A binder for this site on a bacterial polymerase beta nucleotidyltransferase domain-containing protein faces a mixed chemical problem. Oily side chains, charged groups and exposed backbone lie close together, and an antibody Fv must cover them without stranding polar atoms away from water.

Target sequence: MPKFDHASVWAQILQDEPQLEFAVLVGSRAKGNARADSDWDIALQWFPNLDLLAVLAATETLRRKLALALHVSVDAIDLIELRRANLAMRASVAEEGIPLAGADSLAWAHFLRRTWRDLEDFYWDRQHAA

Starting Fv: VH: EVQLVQSGAEVKKPGSSVKVSCKASGGTFSNHVISWVRQAPGQGLEWMGGIIPVLDMENYAQKFQGRVTITADESTSTAYMELSSLRSEDTAVYYCARRSPNGRTVPIWGQGTLVTVSS VL: NFMLTQPHSVSESPGKTVTISCTRSSGDILLLLVYWYQQRPGSAPTTVIYRFNRRPSGVPDRFSGSIDSSSNSASLTISGLKTEDEADYYCQSGLSPYYAGVFGGGTKLTVL

Modelled complex:
Amino acid sequence: MPKFDHASVWAQILQDEPQLEFAVLVGSRAKGNARADSDWDIALQWFPNLDLLAVLAATETLRRKLALALHVSVDAIDLIELRRANLAMRASVAEEGIPLAGADSLAWAHFLRRTWRDLEDFYWDRQHAA
Amino acid sequence: EVQLVQSGAEVKKPGSSVKVSCKASGGTFSNHVISWVRQAPGQGLEWMGGIIPVLDMENYAQKFQGRVTITADESTSTAYMELSSLRSEDTAVYYCARRSPNGRTVPIWGQGTLVTVSS
Amino acid sequence: NFMLTQPHSVSESPGKTVTISCTRSSGDILLLLVYWYQQRPGSAPTTVIYRFNRRPSGVPDRFSGSIDSSSNSASLTISGLKTEDEADYYCQSGLSPYYAGVFGGGTKLTVL
């Protein structure tokens, strides 16, 4: 599993989360155009065998840990589950995302390849639908 | 249209330090990985480390841990690599390179900076 | 950690096709985003393939990249070989570890 030699406390929280397949910083903070009051948008994927209650509990615990480490309200942390995400959200992650945890995982590699394939199909259909 | 322009060649004595700069123009800097790669005469490319400026997060090759420091100044879109305790085998061309962390953008290379370490 | 192994040199005649391999020593090649760089003598590297099979604008379509899971390798293929293609070629991983760059040892392409 890749790790940063020097990482911020909040990024380390993501890297140390044992049930997370991968996590990716997205939105204005990943693009480098965030304001101080901008949300922290983090796209993530939990292991597939967690039941719904476990996912909800882990998500809320992670939100609170991140909010504490970042010194922001829990409402400023936006956690986006990628298993149910549409192509537009997946495209945003693939185009603008900075992977923080699980970057060398099979799940992340499959996500990227699947997303790039579906984007190619989407743009092919738009070119030939006119 | 993105360009990386590096500082000029340097001649250094053993035991000293060198600091090479890499300025990005014509494109984004802060949300990319800025890597430092060296190439000794007649040799291949060797990764030294990298930084993501927007996150102030860096990583170093184990071989250079303790001797290399990589920093970035977002306000000037400039990254720096400082290598200390120089030896003759550190004579090389030092490149900076910019790539996106998710593989979206084409990697771009600076022109290279020759550092010669001689007694 | 792992290594990326390339042949030391390859040669081929103009108009022909050459393939340069990049084999991962341990771990699955599919976990990597593989980049290919061309370096002419005295010049900085330039990118000819990124995202394992994509060409930057301005790179001729006779350059292509591929992945072979059975041999755990990536390949750069140059068809319609021209004398201007004579250069050193390097593969690199982009994601393992997250910011680390592992380079292949380089391949000298000679066009006879």
């Amino acid at each position: 599993m890749p790790k940063f030699d020097h990482a911020s406390v909040w990024a380390q929280i993501l890297q140390d989360e044992p049930q997370l397949e991968f996590a990716v910083l997205v939105g204005s903070r990943a693009k480098g155009n965030a304001r101080a009051d901008s949300d922290w948008d983090i796209a993530l994927q939990w292991f597939p065998n967690l039941d719904l209650l476990a996912v909800l509990a882990a998500t809320e615990t992670l939100r609170r840990k991140l909010a504490l480490a970042l010194h922001v309200s829990v409402d400023a942390i936006d956690l986006i589950e990628l298993r149910r995400a549409n192509l537009a959200m997946r495209a945003s992650v693939a185009e603008e995302g900075i992977p923080l945890a699980g970057a060398d995982s099979l799940a992340w590699a499959h996500f990227l390849r699947r997303t790039w394939r579906d984007l190619e199909d989407f743009y092919w259909d738009r070119q030939h639908a006119a | 249209e993105v360009q990386l322009v590096q500082s000029g060649a340097e001649v250094k004595k053993p035991g000293s330090s060198v600091k090479v700069s890499c300025k990005a123009s014509g494109g984004t800097f802060s949300n990319h990985v800025i890597s430092w790669v060296r190439q000794a005469p007649g040799q291949g490319l060797e990764w030294m480390g990298g930084i993501i400026p927007v996150l102030d997060m860096e990583n170093y090759a184990q071989k250079f841990q303790g001797r290399v420091t990589i920093t970035a100044d977002e306000s000037t879109s400039t990254a720096y690599m400082e290598l200390s305790s120089l030896r003759s085998e550190d004579t090389a061309v030092y490149y900076c390179a910019r790539r996106s962390p998710n593989g979206r953008t084409v990697p771009i290379w600076g022109q290279g900076t020759l550092v010669t370490v001689s007694s | 950690n792992f290594m990326l192994t390339q042949p030391h040199s390859v040669s081929e005649s103009p108009g022909k096709t050459v393939t340069i391999s990049c084999t991962r020593s341990s771990g699955d090649i599919l976990l990597l985003l593989v980049y290919w760089y061309q370096q002419r003598p005295g010049s900085a590297p330039t990118t000819v393939i990124y995202r394992f099979n994509r060409r930057p604008s301005g790179v001729p379509d006779r350059f292509s990249g591929s992945i072979d899971s059975s041999s755990n390798s990536a390949s750069l293929t140059i068809s319609g070989l021209k004398t201007e293609d004579e250069a050193d070629y390097y593969c690199q991983s982009g994601l393992s570890p997250y910011y680390a760059g592992v380079f292949g040892g380089g391949t000298k392409l000679t066009v006879l």

Residues are numbered sequentially along each chain, not by an antibody convention. Every structure and outcome here reflects a computer model's reading of the interface, not a laboratory measurement. Each round is compared with the working design, the best variant up to that point.

## Round 1

Q: What does heavy-chain Met57Lys, in CDR-H2, do?

A: It is expected to hurt. Methionine rests against target Phe4, Ala7 and Ala11, whereas the lysine variant cannot be placed reliably. A charged tip probably suits this nonpolar patch poorly, and methionine stays.

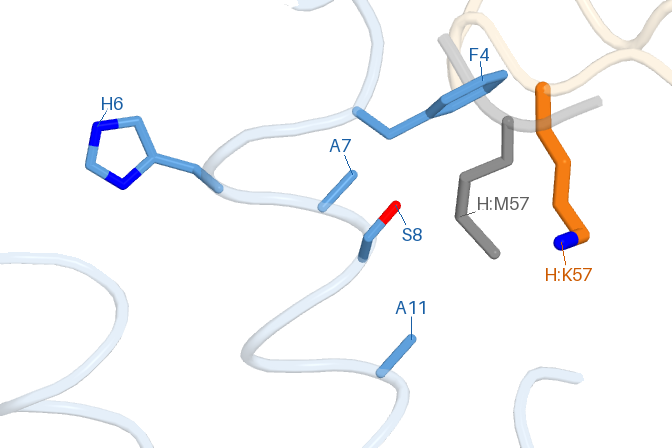
Heavy-chain Met57Lys, with the old side chain gray, the new one orange, and target residues including Phe4, Ala7 and Ala11 blue. In every panel, a dashed line is a polar contact in that particular model; some don't hold up in repeat predictions, and the text doesn't count them.

## Round 2

Q: How does heavy-chain Met57Ala fare alongside light-chain Leu31Asp, in CDR-L1?

A: Predicted affinity is lower, and neither edit is kept. Alanine shortens the reach toward the same patch, while aspartate puts charge where leucine meets target Leu106. Either could be costly, but no dependable structure emerges to show the new contacts.

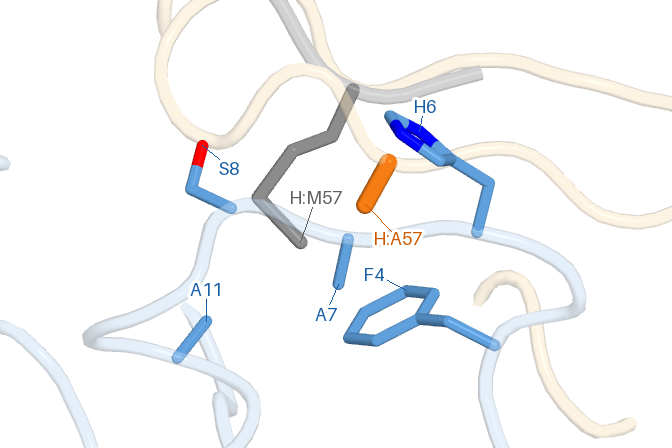
Heavy-chain Met57Ala beside target Phe4, Ala7 and Ala11.

## Round 3

Q: What follows from heavy-chain Asn102His, in CDR-H3, with light-chain Tyr99Met, in CDR-L3?

A: The pair is predicted to diminish binding and is dropped. Asparagine hydrogen-bonds to the backbone of target Ala94 and Gly97, and tyrosine lies against target Phe4. The variant's placement is uncertain, though bulkier histidine may not reproduce the amide's bonding geometry.

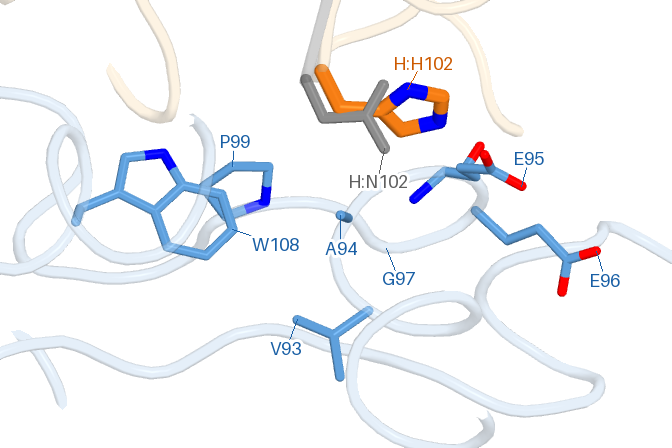
Heavy-chain Asn102His near target Val93, Ala94 and Gly97.

## Round 4

Q: What about heavy-chain Leu55Asp, in CDR-H2, with light-chain Tyr99Trp?

A: Predicted affinity is far lower, so the working design stands. Leucine touches target Trp10 and Ile98, where burying a carboxylate would probably be expensive. Tryptophan might also crowd target Phe4. With paired edits and no trustworthy pose, blame cannot be assigned.

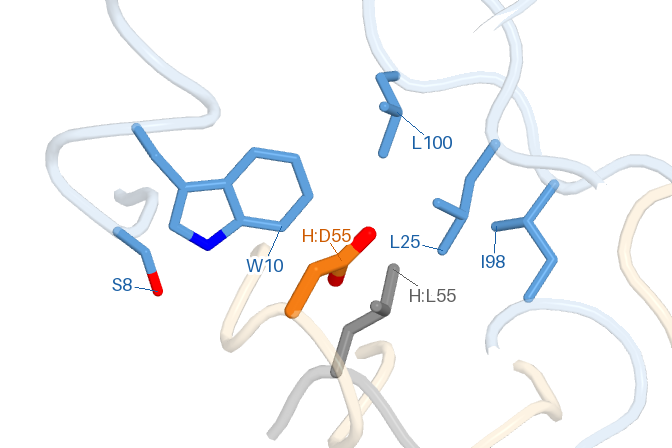
Heavy-chain Leu55Asp with target Trp10, Leu25 and Ile98.

## Round 5

Q: How do heavy-chain Asn102Asp and light-chain Arg51Glu, the latter in CDR-L2, perform together?

A: They are expected to reduce affinity and are set aside. Aspartate cannot donate hydrogen bonds to the target backbone as asparagine can, and glutamate reverses the charge lying against target Trp116. Both explanations are tentative because the new arrangement is unresolved.

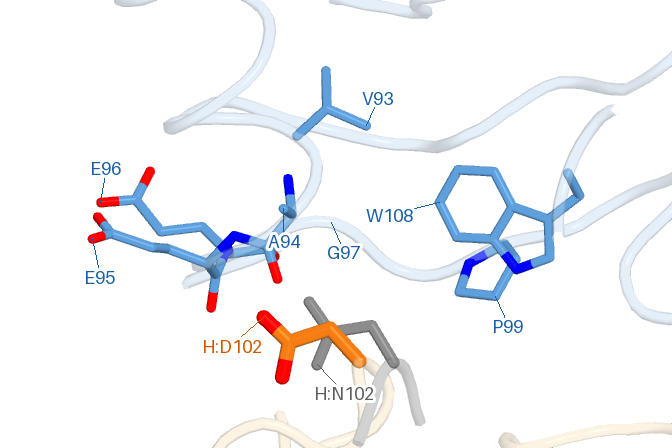
Heavy-chain Asn102Asp, overlaid on the working design's pose, near target Ala94, Glu95 and Gly97.

## Round 6

Q: What happens with heavy-chain Pro101Leu, in CDR-H3, plus light-chain Leu31Met?

A: This is expected to hurt greatly, and both edits are discarded. Proline contacts target Ile98, and the original light-chain leucine contacts target Leu106. Both replacements remain nonpolar, yet no reliable pose results, suggesting that shape or loop rigidity matters.

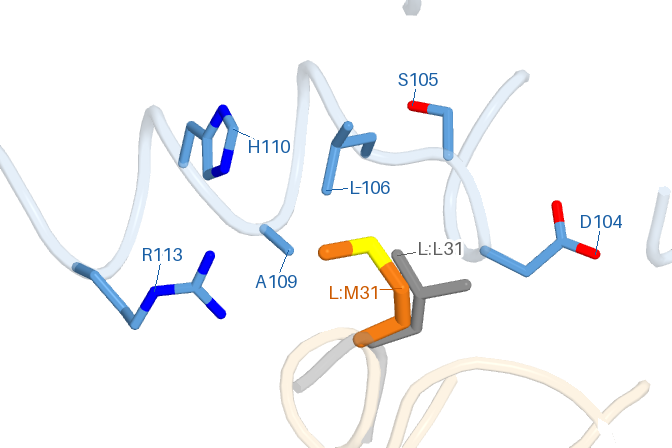
Light-chain Leu31Met, overlaid on the working design's pose, near target Leu106 and Ala109.

## Round 7

Q: Where does heavy-chain Pro101Asn with light-chain Tyr98Phe, in CDR-L3, lead?

A: It leads to much lower predicted affinity, and the pair is not kept. The edits remove the proline ring beside target Ile98 and the hydroxyl of a tyrosine touching target Pro2, Phe4 and Ala103. The new contacts are too uncertain to tell which loss matters.

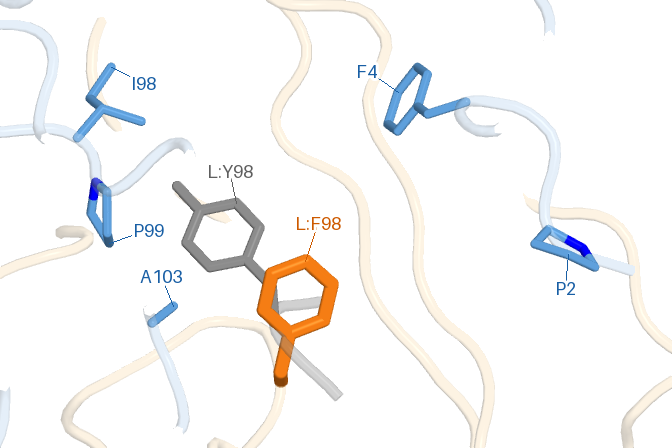
Light-chain Tyr98Phe among target Pro2, Phe4 and Ala103.

## Round 8

Q: What comes of light-chain Leu31Ala with light-chain Leu95Val, the latter in CDR-L3?

A: The pair is expected to help and enters the working design. Alanine still reaches target Leu106, while valine makes no lasting contact where leucine only grazed the target. Light-chain Asp28 now meets target Leu106, and light-chain Leu32 meets target Asp104.

In exchange, heavy-chain Asn31 loses its hydrogen bond to the backbone of target Ala30, and heavy-chain Leu55 and Met57 lose target Trp10 and Ala11, respectively. Smaller side chains may let the light chain settle better, but neither edit can be credited alone.

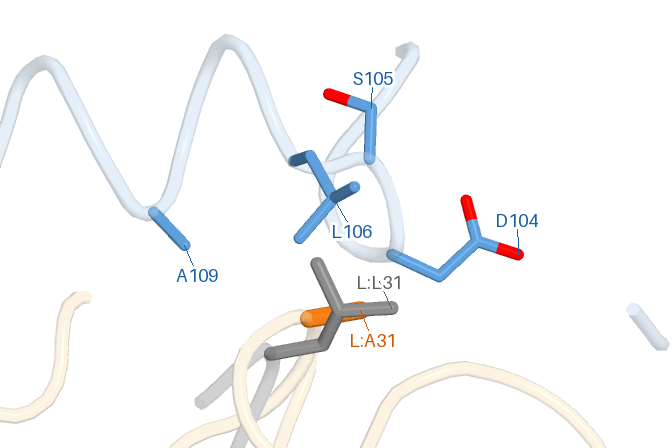
Light-chain Leu31Ala beside target Asp104 and Leu106.

## Round 9

Q: How does heavy-chain Pro101Ile fare with light-chain Arg51Tyr?

A: The combination is predicted to diminish binding sharply and is dropped. Proline's contact with target Ile98 and arginine's with target Trp116 give way to an uncertain arrangement. Every replacement of this proline has accompanied a large predicted loss, hinting that it shapes the loop, although none is tested alone.

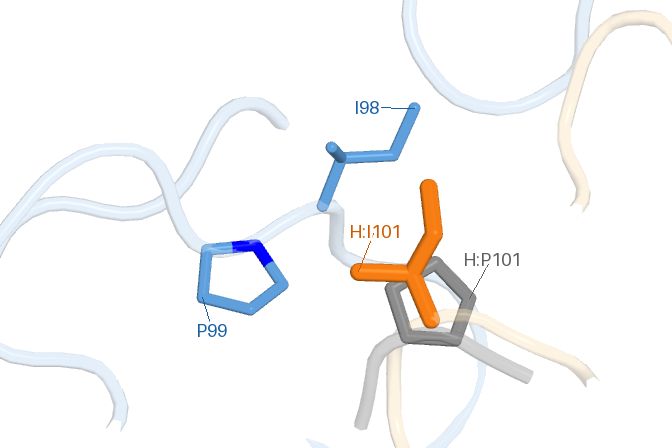
Heavy-chain Pro101Ile next to target Ile98 and Pro99.

## Round 10

Q: What do heavy-chain Glu58Ile, in CDR-H2, and light-chain Tyr98Phe do together?

A: Predicted affinity is far higher, and both are carried forward. Isoleucine preserves glutamate's backbone-to-backbone hydrogen bonds with target Asp5 and His6 and still leans on that histidine. Phenylalanine nestles against target Phe4 and Leu100, which tyrosine by now only brushes.

Heavy-chain Leu55 regains target Trp10, heavy-chain Met57 reaches target Leu100, and heavy-chain Asn102 adds a hydrogen bond to the backbone of target Val93. Shedding polar groups may allow a closer fit, though credit cannot be divided. The result also casts suspicion on the proline edit in round 7.

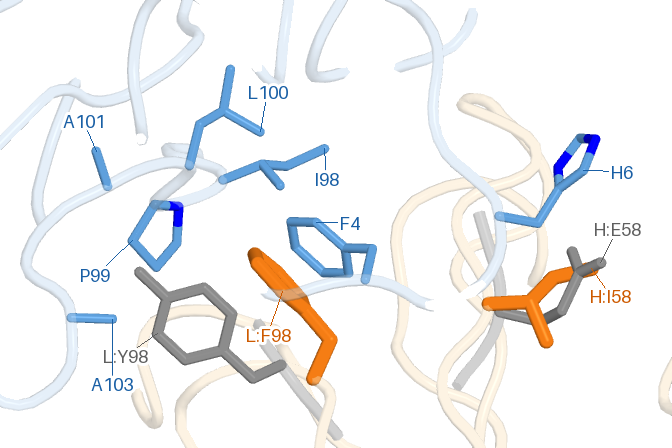
Light-chain Tyr98Phe and heavy-chain Glu58Ile with target Phe4, His6 and Leu100.

## Round 11

Q: What is the effect of light-chain Arg51Gln?

A: It is expected to reduce affinity greatly, so arginine stays. Glutamine still touches target Trp116, but heavy-chain Leu55 loses target Trp10 and heavy-chain Met57 loses target Ala7. These shifts hardly explain so large a drop; a lost attraction between arginine's cation and the aromatic ring may contribute.

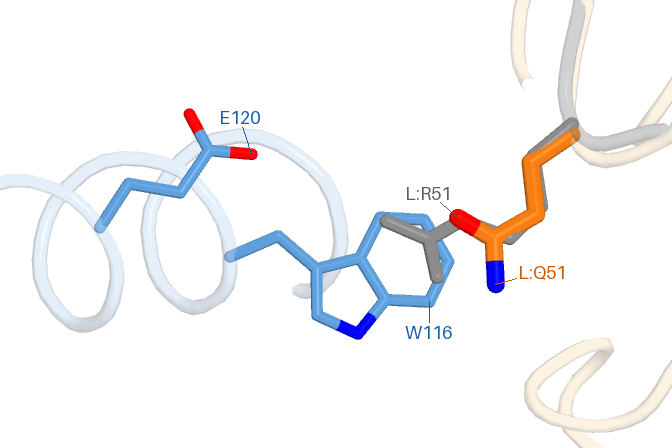
Light-chain Arg51Gln near target Trp116 and Glu120.

## Round 12

Q: How does heavy-chain Met57Ala perform alone?

A: Predicted affinity is much lower, and methionine is retained. It spans target Phe4, Ala7, Ala11 and Leu100, whereas alanine merely skims target His6. Contacts with target Asp5, Lys31 and Val93 also lapse elsewhere, although heavy-chain Arg104 gains a salt bridge to target Glu95. The patch seems to need a long nonpolar side chain, consistent with round 1.

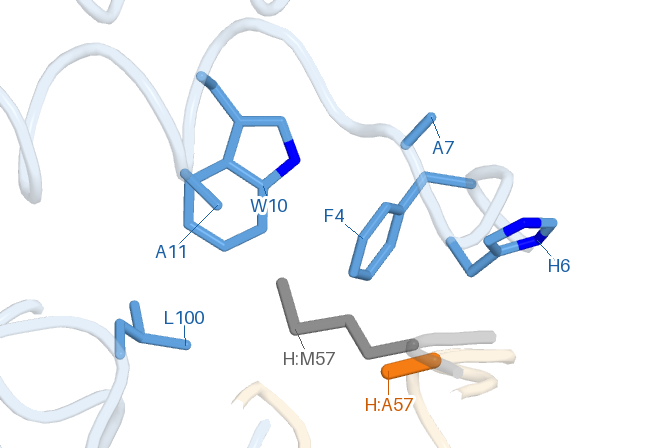
Heavy-chain Met57Ala with target Phe4, His6, Ala7, Ala11 and Leu100.

## Round 13

Q: What does heavy-chain Arg104Tyr, in CDR-H3, do?

A: It is predicted to boost binding and joins the working design. Arginine simply rests against target Glu95; tyrosine keeps that contact, adds a hydrogen bond to it and reaches target Trp116. Light-chain Phe52 also gains that tryptophan, while light-chain Leu32 loses target Asp104. A ring bearing a hydroxyl appears well matched to neighbouring aromatic and acidic groups.

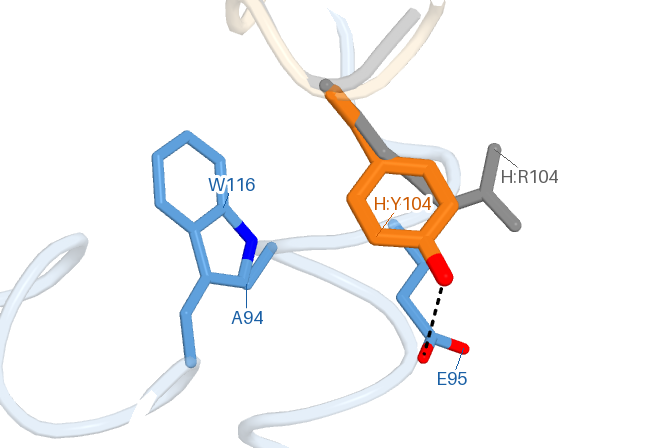
Heavy-chain Arg104Tyr beside target Ala94, Glu95 and Trp116.

## Round 14

Q: What results from light-chain Leu30Pro, in CDR-L1, with light-chain Arg51Lys?

A: The pair is expected to hurt badly and is discarded. Leucine's backbone hydrogen-bonds to target Arg113, a geometry proline could distort. Lysine keeps the charge but lacks the flat head that arginine can offer target Trp116. No firm pose is available to check either idea.

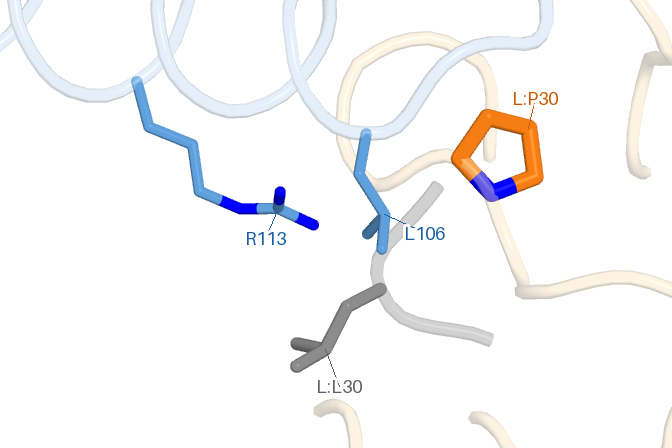
Light-chain Leu30Pro, overlaid on the working design's pose, with target Leu106 and Arg113.

## What the predictions favor

The best design comes from round 13, with predicted affinity far higher than the start's and a confidently modelled interface. It carries heavy-chain Glu58Ile and Arg104Tyr, and light-chain Leu31Ala, Leu95Val and Tyr98Phe.

Final Fv: VH: EVQLVQSGAEVKKPGSSVKVSCKASGGTFSNHVISWVRQAPGQGLEWMGGIIPVLDMINYAQKFQGRVTITADESTSTAYMELSSLRSEDTAVYYCARRSPNGYTVPIWGQGTLVTVSS VL: NFMLTQPHSVSESPGKTVTISCTRSSGDILALLVYWYQQRPGSAPTTVIYRFNRRPSGVPDRFSGSIDSSSNSASLTISGLKTEDEADYYCQSGVSPFYAGVFGGGTKLTVL

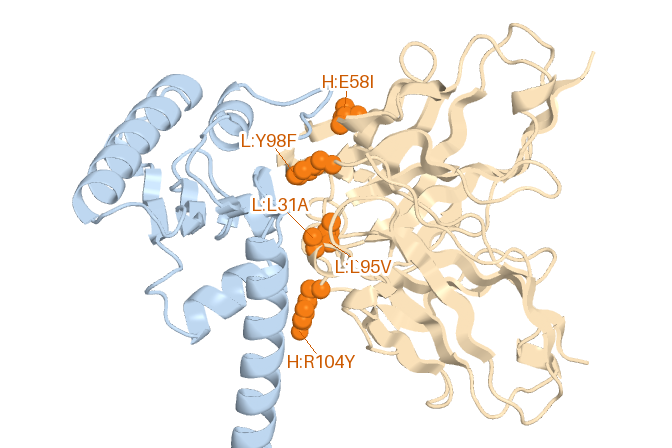
The final complex, with the target pale blue, the binder pale orange and side chains that differ from the start as orange spheres.

The predictions favor nonpolar cover over target Phe4, Trp10, Ile98 and Leu100, supplied by heavy-chain Leu55, Met57 and Pro101 and light-chain Phe98. Around it, heavy-chain Ile58 and Asn102 hydrogen-bond to the target backbone, and small light-chain Ala31 suffices beside target Leu106. Target Trp116 is best served by light-chain Arg51 and heavy-chain Tyr104, which also bonds to target Glu95.

Single edits argue most clearly against shortening or charging heavy-chain Met57 and against exchanging light-chain Arg51 for glutamine. Paired edits suggest, less firmly, avoiding acids at nonpolar contacts, proline at light-chain position 30, and replacement of heavy-chain Pro101 or Asn102.